This candidate series was run against the ribosomal processing cysteine protease Prp from Lactobacillales.

Target sequence, possibly one domain of the protein: MIQVTVHKKNQRIVSFEMTGHANYSEHGSDIVCAGVSALAITTVNSIEKLAGYQPFVEVDEVEGGYLYMEVVEDLTKEQELTTQILLNSLLLGLEDIQSEYQDFLAVTVA

Starting nanobody, numbered sequentially along the chain: QVQLQESGGGLVQPGGSLRLSCAASGTIISRNVMGWYRQAPGKERELVASIPRLGFEMYAESVEGRFTISRDNVKNTLYLQMNSLKPEDTAMYYCRDIRTKSWGQGTQVTVSS

A model of the two together, with the target as the first chain:
Amino acid sequence: MIQVTVHKKNQRIVSFEMTGHANYSEHGSDIVCAGVSALAITTVNSIEKLAGYQPFVEVDEVEGGYLYMEVVEDLTKEQELTTQILLNSLLLGLEDIQSEYQDFLAVTVA
Amino acid sequence: QVQLQESGGGLVQPGGSLRLSCAASGTIISRNVMGWYRQAPGKERELVASIPRLGFEMYAESVEGRFTISRDNVKNTLYLQMNSLKPEDTAMYYCRDIRTKSWGQGTQVTVSS
């Protein structure tokens, strides 16, 4: 199972953490893993390209995989807005996947 | 070089408690995402708990409510408090600095009557 935790402070998304069996092959798990990875990678890249800064990112390919992203300090109002739209788009996509694949993805907002 | 040294493992009865320590050198653990992993015989290594720079502790579902990750930034030491231990918690436990991708040598935890 892939676990995603999204953390908020003052109604803004400040980080997300993804853990789980990235290379596990079983009924639908490859599709969920690929979809979650594509959404996460696209979101990180979109923040760089569209909001114009590099978020803090840690990636680890050890068994089960690990991805952590957090926003940085001192964003302009435009950068903040773009970042939050992209992060909320990620959350919506993950919740849609969870609704269809509850046995393979758990999304928590903390 | 980064060095991580685990300690605190041992044999304990079901329902018991252990506290694991991971002394770190060559890295500043408060600046990194730190994790505890475990590996039972014949199984893949799995993430048990993590603590990122922002301090939002994360736990595997199987240990939530029983285990607590923490760190002492003065001693540069990561901890795992394990309560209400079960036989399925039996494993080698590893400290990991996820930023530097460093592993400790591991400490054995055995839960058996």
């Amino acid at each position: 199972m892939i676990q995603v935790t999204v953390h908020k402070k003052n109604q803004r998304i400040v980080s997300f953490e993804m853990t789980g069996h990235a290379n596990y092959s079983e009924h639908g798990s490859d599709i969920v893993c690929a979809g979650v990875s594509a959404l996460a990678i696209t979101t990180v890249n979109s923040i760089e390209k569209l909001a114009g800064y590099q978020p803090f990112v840690e990636v680890d390919e050890v068994e089960g995989g690990y991805l952590y992203m957090e926003v940085v300090e001192d964003l302009t109002k435009e950068q903040e807005l773009t970042t939050q739209i992209l992060l909320n788009s990620l959350l919506l996509g993950l919740e849609d996947i969870q609704s269809e694949y509850q046995d393979f993805l758990a999304v928590t907002v903390a | 070089q980064v060095q991580l040294q685990e300690s605190g493992g041992g044999l304990v009865q079901p329902g018991g408690s252990l506290r694991l320590s991971c002394a770190a050198s060559g890295t500043i653990i408060s600046r990194n995402v730190m994790g505890w992993y475990r590996q039972a015989p014949g199984k893949e290594r799995e993430l048990v708990a993590s603590i990122p720079r922002l301090g939002f502790e994360m736990y595997a579902e199987s240990v939530e409510g029983r285990f607590t990750i923490s760190r002492d930034n003065v001693k540069n030491t990561l901890y795992l408090q394990m309560n209400s231990l079960k036989p399925e918690d039996t494993a080698m436990y590893y400290c990991r600095d996820i930023r530097t991708k460093s592993w400790g040598q591991g400490t054995q935890v055995t839960v058996s009557s």

Every structure and every change in binding described here was computed by a prediction model; none was measured at the bench.

## Candidate 1: S50T, F56L, R96I

Three swaps were made in the starting nanobody. In CDR2, Ser50 hydrogen-bonded to the target's Glu17, and Phe56 lay against the target's His7, Lys9 and Val14. In CDR3, Arg96 formed a salt bridge with the target's Asp60.

Together the swaps were predicted to be strongly damaging, so the parent was unchanged. The model gave no reliable placement, leaving no new contacts to read. One likely contributor was R96I, since isoleucine has no charge to pair with Asp60, but the three effects could not be separated.

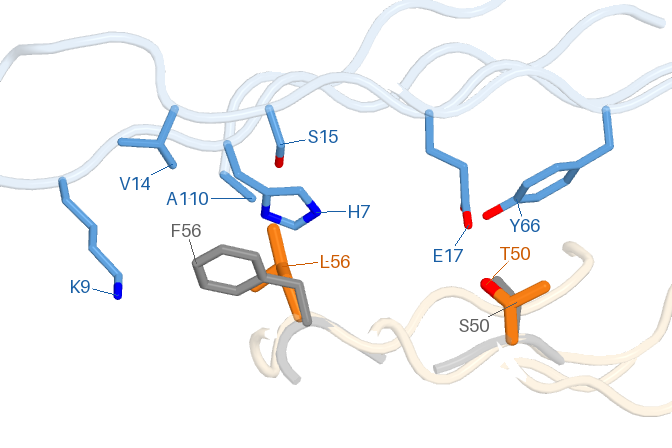
Close-up of S50T and F56L laid onto the earlier design's pose, with the old side chains gray, the new ones orange and target residues including His7, Val14 and Glu17 blue. Only one of the repeated predictions is pictured each time, with dashes for its possible hydrogen bonds; the text counts only contacts that most of the models share.

## Candidate 2: S50E

This swap tested position 50 alone, replacing the small serine that hydrogen-bonded to the target's Glu17 with a larger, acidic residue.

It was predicted to be strongly damaging, and Ser50 stayed. No trustworthy pose emerged. The probable reason is charge: a glutamate here would sit close to the target's own Glu17, and like charges repel.

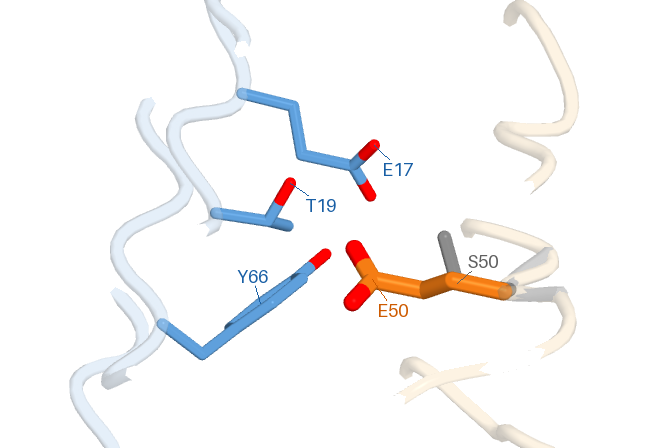
Close-up of S50E laid onto the earlier design's pose, with the target's Glu17, Thr19 and Tyr66.

## Candidate 3: L54N

Leu54, in CDR2, rested against the target's Glu70 and made no hydrogen bond. The swap put a polar amide of similar size in its place.

The model predicted it to be advantageous, and Asn54 was carried into a new parent. Asn54 kept its contact with Glu70 and added hydrogen bonds to the target's Ser15 and Tyr68. Those polar partners probably explain the gain, as leucine's side chain cannot hydrogen-bond.

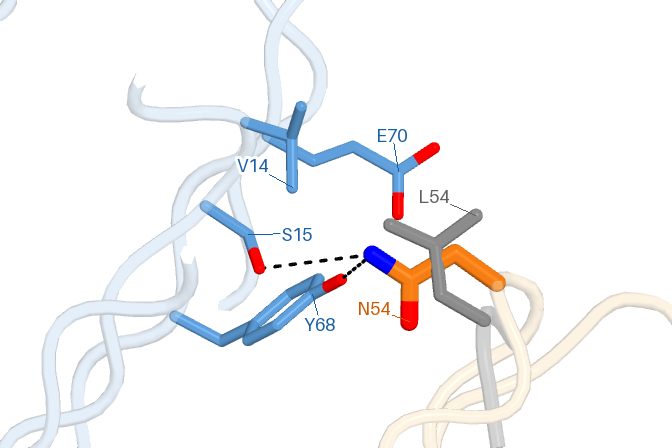
Close-up of L54N, with the target's Val14, Ser15, Tyr68 and Glu70.

## Candidate 4: N54I, I98L

One swap returned a greasy side chain to position 54, where Asn54 now bonded to the target's Ser15 and Tyr68 and touched Glu70. The other reshaped CDR3 residue Ile98, which lay against the target's Tyr66.

As a pair they were predicted to be strongly damaging, and the parent stood. The complex could not be placed with confidence. Isoleucine cannot replace the asparagine's hydrogen bonds, which may account for part of the loss; the share due to I98L is unknown.

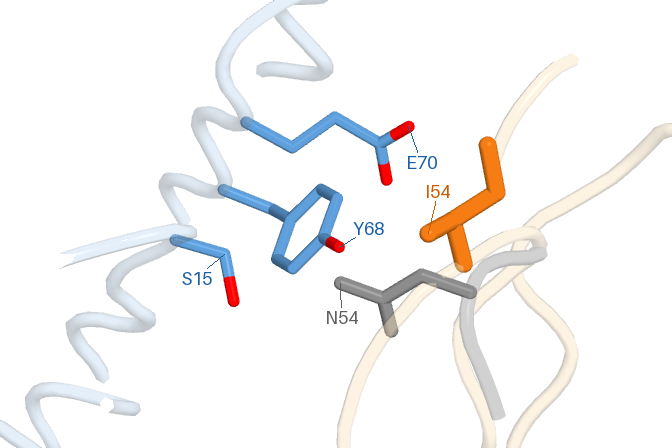
Close-up of N54I laid onto the earlier design's pose, with the target's Ser15, Tyr68 and Glu70.

## Candidate 5: V33I, R53N, F56V

Val33, in CDR1, touched the target's Glu58, Tyr66 and Tyr68. Arg53 made a salt bridge to the target's Glu70 and also lay against its Phe56, while the binder's own Phe56 covered the target's His7 and Val14.

The trio was predicted to be damaging, though less severely than the previous candidate, and none of it was kept. Ile33 held the old contacts and added the target's Phe56. Asn53, however, made only marginal contact with Phe56 and Glu70, and Val56 reached His7 alone. Loss of the Arg53 charge pair is a plausible cause, but the smaller side chain at 56 came with it.

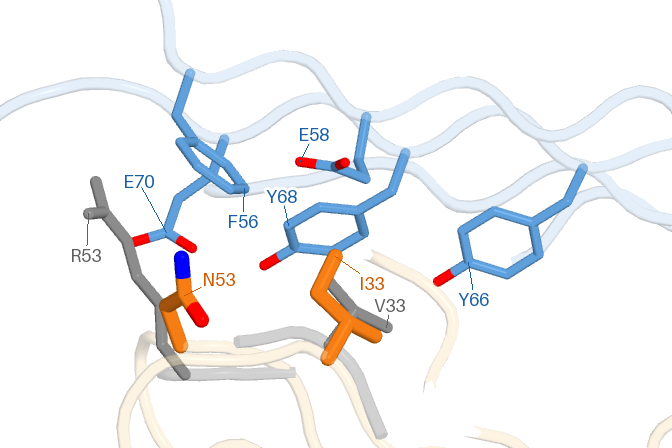
Close-up of V33I and R53N, with the target's Phe56, Glu58, Tyr66, Tyr68 and Glu70.

## Candidate 6: N54T, F56Y, R96I

Here Asn54, with its bonds to the target's Ser15 and Tyr68, became threonine. Phe56, against the target's His7 and Val14, gained a hydroxyl, and Arg96, paired with the target's Asp60, lost its charge.

The combination was predicted to be strongly damaging, so the parent held. Again the model settled on no dependable pose. R96I would remove the salt bridge to Asp60, a likely cost, though blame cannot be divided among the three.

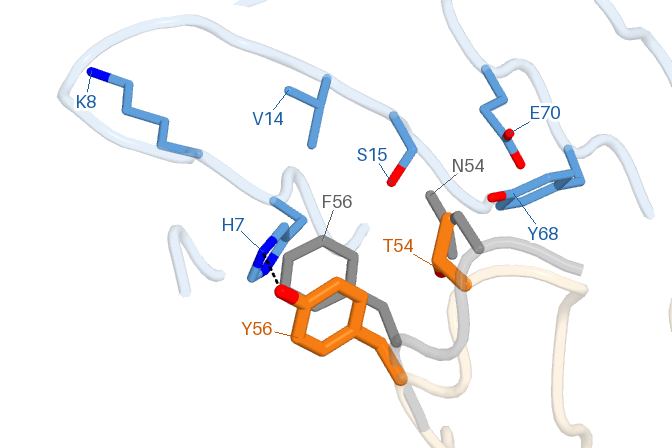
Close-up of N54T and F56Y, with target residues including His7, Val14, Ser15, Tyr68 and Glu70.

## Candidate 7: V33N, I98F

Val33 touched the target's Glu58, Tyr66 and Tyr68 without hydrogen-bonding, and Ile98 lay against Tyr66. The swaps brought an amide to the first position and an aromatic ring to the second.

Both were carried forward, because the pair was predicted to be advantageous. Asn33 hydrogen-bonded to the target's Tyr66 and still touched Tyr68; Phe98 covered Tyr66 and Asp60. Framework residue Leu47 lost its contact with Tyr66. A new polar bond and a broader aromatic surface could each have helped, but they were never tested apart.

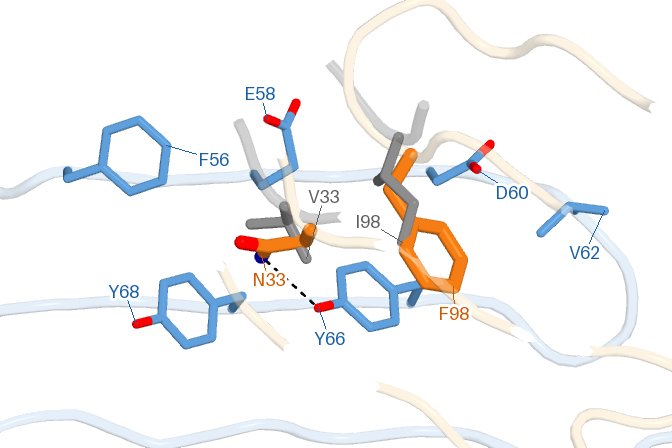
Close-up of V33N and I98F, with target residues including Glu58, Asp60, Tyr66 and Tyr68.

## Candidate 8: P52T, R99H

Pro52, in CDR2, lay against the target's Tyr68. Arg99, in CDR3, formed a salt bridge with the target's Glu58.

This pair was predicted to be strongly damaging and was set aside. Yet Thr52 still touched Tyr68, and His99 still hydrogen-bonded to Glu58. Nearby, Asn54 traded its bond with the target's Ser15 for one with Glu70, and Asn33 lost its packing against Tyr66. Such modest shifts do not readily explain so large a drop.

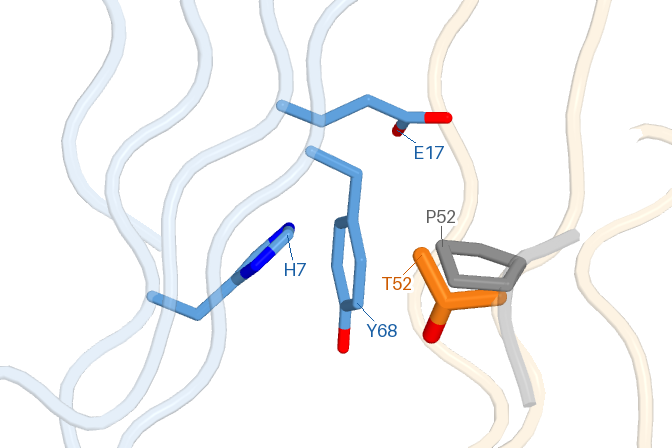
Close-up of P52T, with the target's His7, Glu17 and Tyr68.

## Candidate 9: S50E

The swap from candidate 2 was repeated, now in a parent carrying Asn33, Asn54 and Phe98. Ser50 still hydrogen-bonded to the target's Glu17.

Once more it was predicted to be strongly damaging, and serine remained. There was no confident placement to examine. Repulsion from Glu17 remains the simplest reading, and the three newer residues had not relieved it.

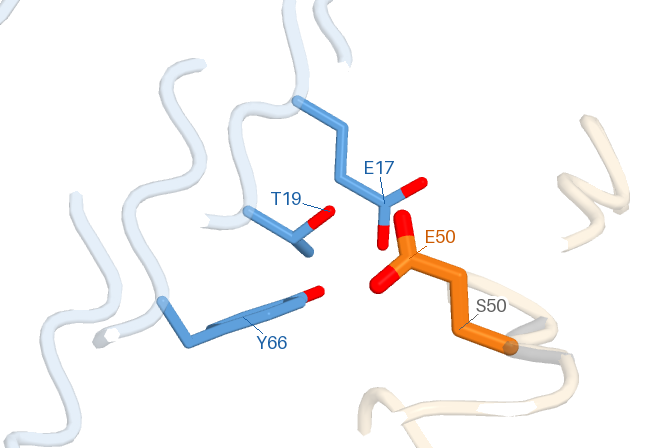
Close-up of S50E in the newer parent, laid onto the earlier design's pose, with the target's Glu17, Thr19 and Tyr66.

## Candidate 10: N54F, R99Y, K101V

Asn54 bonded to the target's Ser15 and Tyr68, and Arg99 paired with Glu58. The side chain of Lys101, in CDR3, hydrogen-bonded to the backbone of the target's Val59. All three were replaced by uncharged aromatic or aliphatic residues.

The parent survived, as the set was predicted to be strongly damaging. No pose could be trusted. Valine cannot make the lysine's hydrogen bond and tyrosine cannot keep the arginine's salt bridge, so lost polar pairing is a reasonable, if unseparated, explanation.

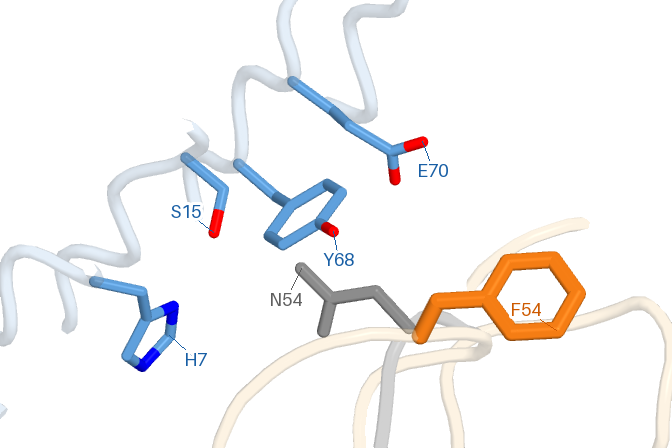
Close-up of N54F laid onto the earlier design's pose, with the target's His7, Ser15, Tyr68 and Glu70.

## Candidate 11: S50E, P52T, R99H

This candidate joined the swaps of candidates 8 and 9. In the parent, Ser50 bonded to the target's Glu17, Pro52 touched Tyr68, and Arg99 paired with Glu58.

Combined, they were predicted to be advantageous, and all three entered the new parent. Glu50 still sat near the like-charged Glu17 but now hydrogen-bonded to the target's Tyr66 and lay against it. Thr52 kept Tyr68, and His99 kept a hydrogen bond to Glu58. The bond to Tyr66 may offset the repulsion; why this required the other two swaps is not clear from the contacts.

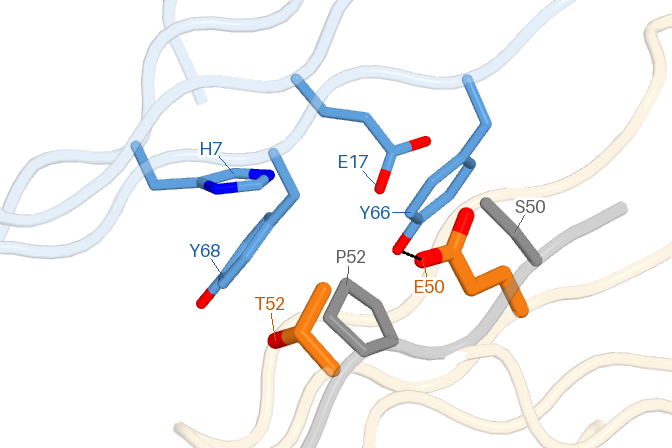
Close-up of S50E and P52T, with the target's His7, Glu17, Tyr66 and Tyr68.

## Candidate 12: R31K

Arg31, in CDR1, had no lasting contact with the target. The swap kept its positive charge.

It was predicted to be tolerated, with essentially no change, and the parent kept Arg31. Lys31 made no steady contact either, which fits the neutral result.

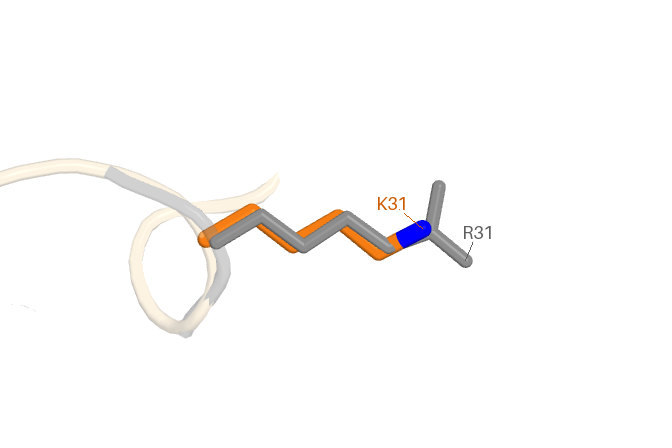
Close-up of R31K, with no target residue near enough to be drawn.

## Candidate 13: E50D

Glu50 hydrogen-bonded to the target's Tyr66 despite lying near Glu17. Aspartate keeps the negative charge on a shorter side chain.

This single swap was predicted to be damaging, so Glu50 remained. Asp50 stayed close to Glu17 but lost Tyr66 altogether, probably because it was too short. Asn54 also gave up its bonds to the target's Ser15 and Tyr68, gaining one to Glu70.

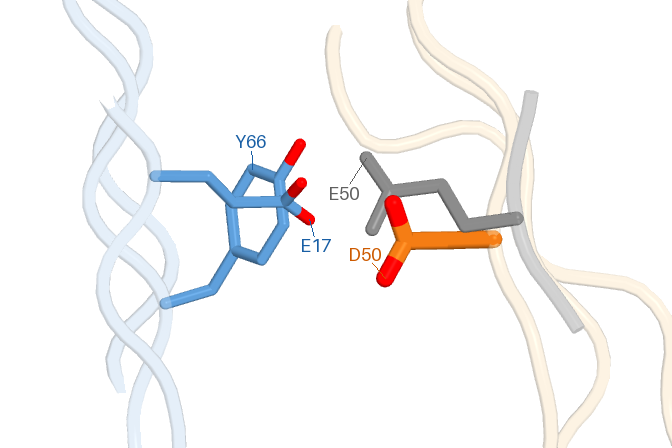
Close-up of E50D, with the target's Glu17 and Tyr66.

## Candidate 14: M58F, F98R, K101Q

Met58, in CDR2, touched the target's Thr5, His7 and Glu17. Phe98 covered Asp60, Val62 and Tyr66, and the side chain of Lys101 bonded to the backbone of Val59.

The set was predicted to be strongly damaging and went no further. Arg98 did gain a salt bridge with the target's Asp60, but Phe58 had no steady contact, Gln101 lost the Val59 bond, and Glu50 lost Tyr66. One new charge pair apparently could not repay these losses.

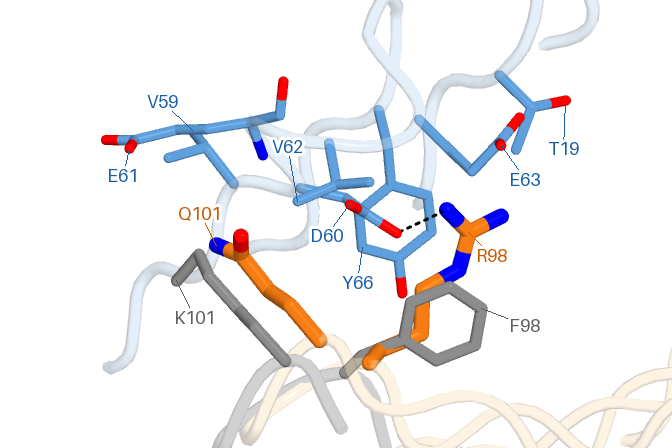
Close-up of F98R and K101Q, with target residues including Val59, Asp60, Val62 and Tyr66.

## Candidate 15: N54D, F98L

Asn54 bonded through its side chain to the target's Ser15 and Tyr68 and through its own backbone to Lys9, while touching Glu70. Phe98 lay over the target's Asp60, Val62 and Tyr66.

Neither swap was kept: the pair was predicted to be strongly damaging, without a confident pose. Aspartate would bring a negative charge near Glu70, a plausible penalty, but F98L also removed an aromatic ring.

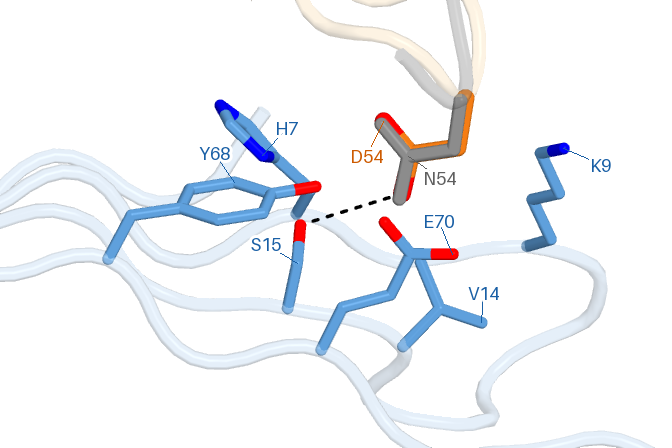
Close-up of N54D, with target residues including Lys9, Ser15, Tyr68 and Glu70.

## Candidate 16: N54G, F56Y, H99R

The swaps removed the Asn54 side chain, added a hydroxyl to Phe56 over the target's His7, Lys9 and Val14, and restored arginine in place of His99, which hydrogen-bonded to Glu58.

The prediction was strongly damaging, and the parent stayed as it was. No reliable pose resulted. Glycine has no side chain to bond Ser15 and Tyr68, a likely part of the loss, though the other swaps may have contributed.

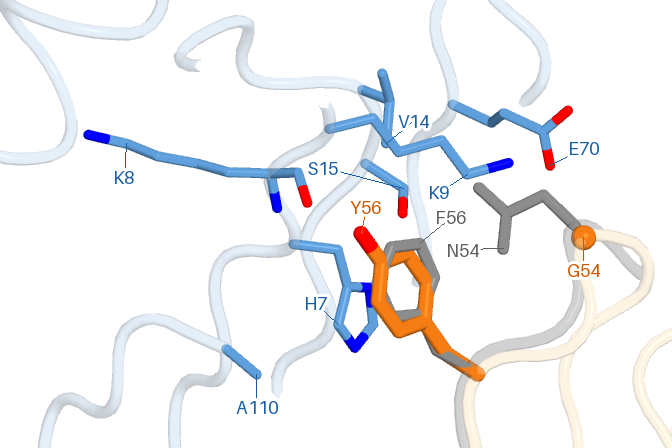
Close-up of N54G and F56Y laid onto the earlier design's pose, with target residues including His7, Lys9, Val14, Ser15 and Glu70.

## The best design

The best design was the parent set by candidate 11, carrying V33N, S50E, P52T, L54N, I98F and R99H. It was predicted to be far better than the starting nanobody, with a confident interface.

Final sequence: QVQLQESGGGLVQPGGSLRLSCAASGTIISRNNMGWYRQAPGKERELVAEITRNGFEMYAESVEGRFTISRDNVKNTLYLQMNSLKPEDTAMYYCRDFHTKSWGQGTQVTVSS

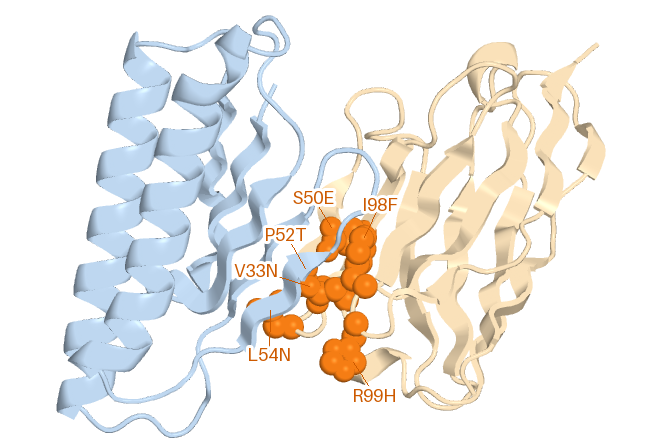
The whole final complex, with the target pale blue, the binder pale orange and the side chains that differ from the start shown as orange spheres.

## What this target wants from a binder

The predictions favor a polar, hydrogen-bonding side chain at binder position 54. Asparagine was the clearest single gain, reaching the target's Ser15 and Tyr68. Isoleucine, threonine, phenylalanine, aspartate and glycine all appeared in failed candidates, though never alone.

The target's acidic residues favored basic partners: Arg53 for Glu70 and Arg96 for Asp60. Lys101 served by bonding to the backbone of Val59. Every candidate that replaced one of these three lost ground, always alongside other swaps.

Aromatic side chains suited positions 56, over the target's His7, Lys9 and Val14, and 98, over Asp60, Val62 and Tyr66. Phenylalanine was the best found at both, but its rivals were tested only in combinations. Asn33, bonded to Tyr66, arrived together with Phe98, so its own worth is unproven. Met58 is best left alone, with the same caution.

Position 50 depended on its surroundings. Glutamate failed twice by itself near the target's Glu17, yet succeeded alongside Thr52 and His99, which had failed without it. Once it was in place, shortening it to aspartate was damaging. Position 31, away from the interface, accepted lysine for arginine without penalty.

The predictions therefore advise against giving up charge pairs, putting greasy residues at 54, or adding an acid near Glu17 without the accompanying changes.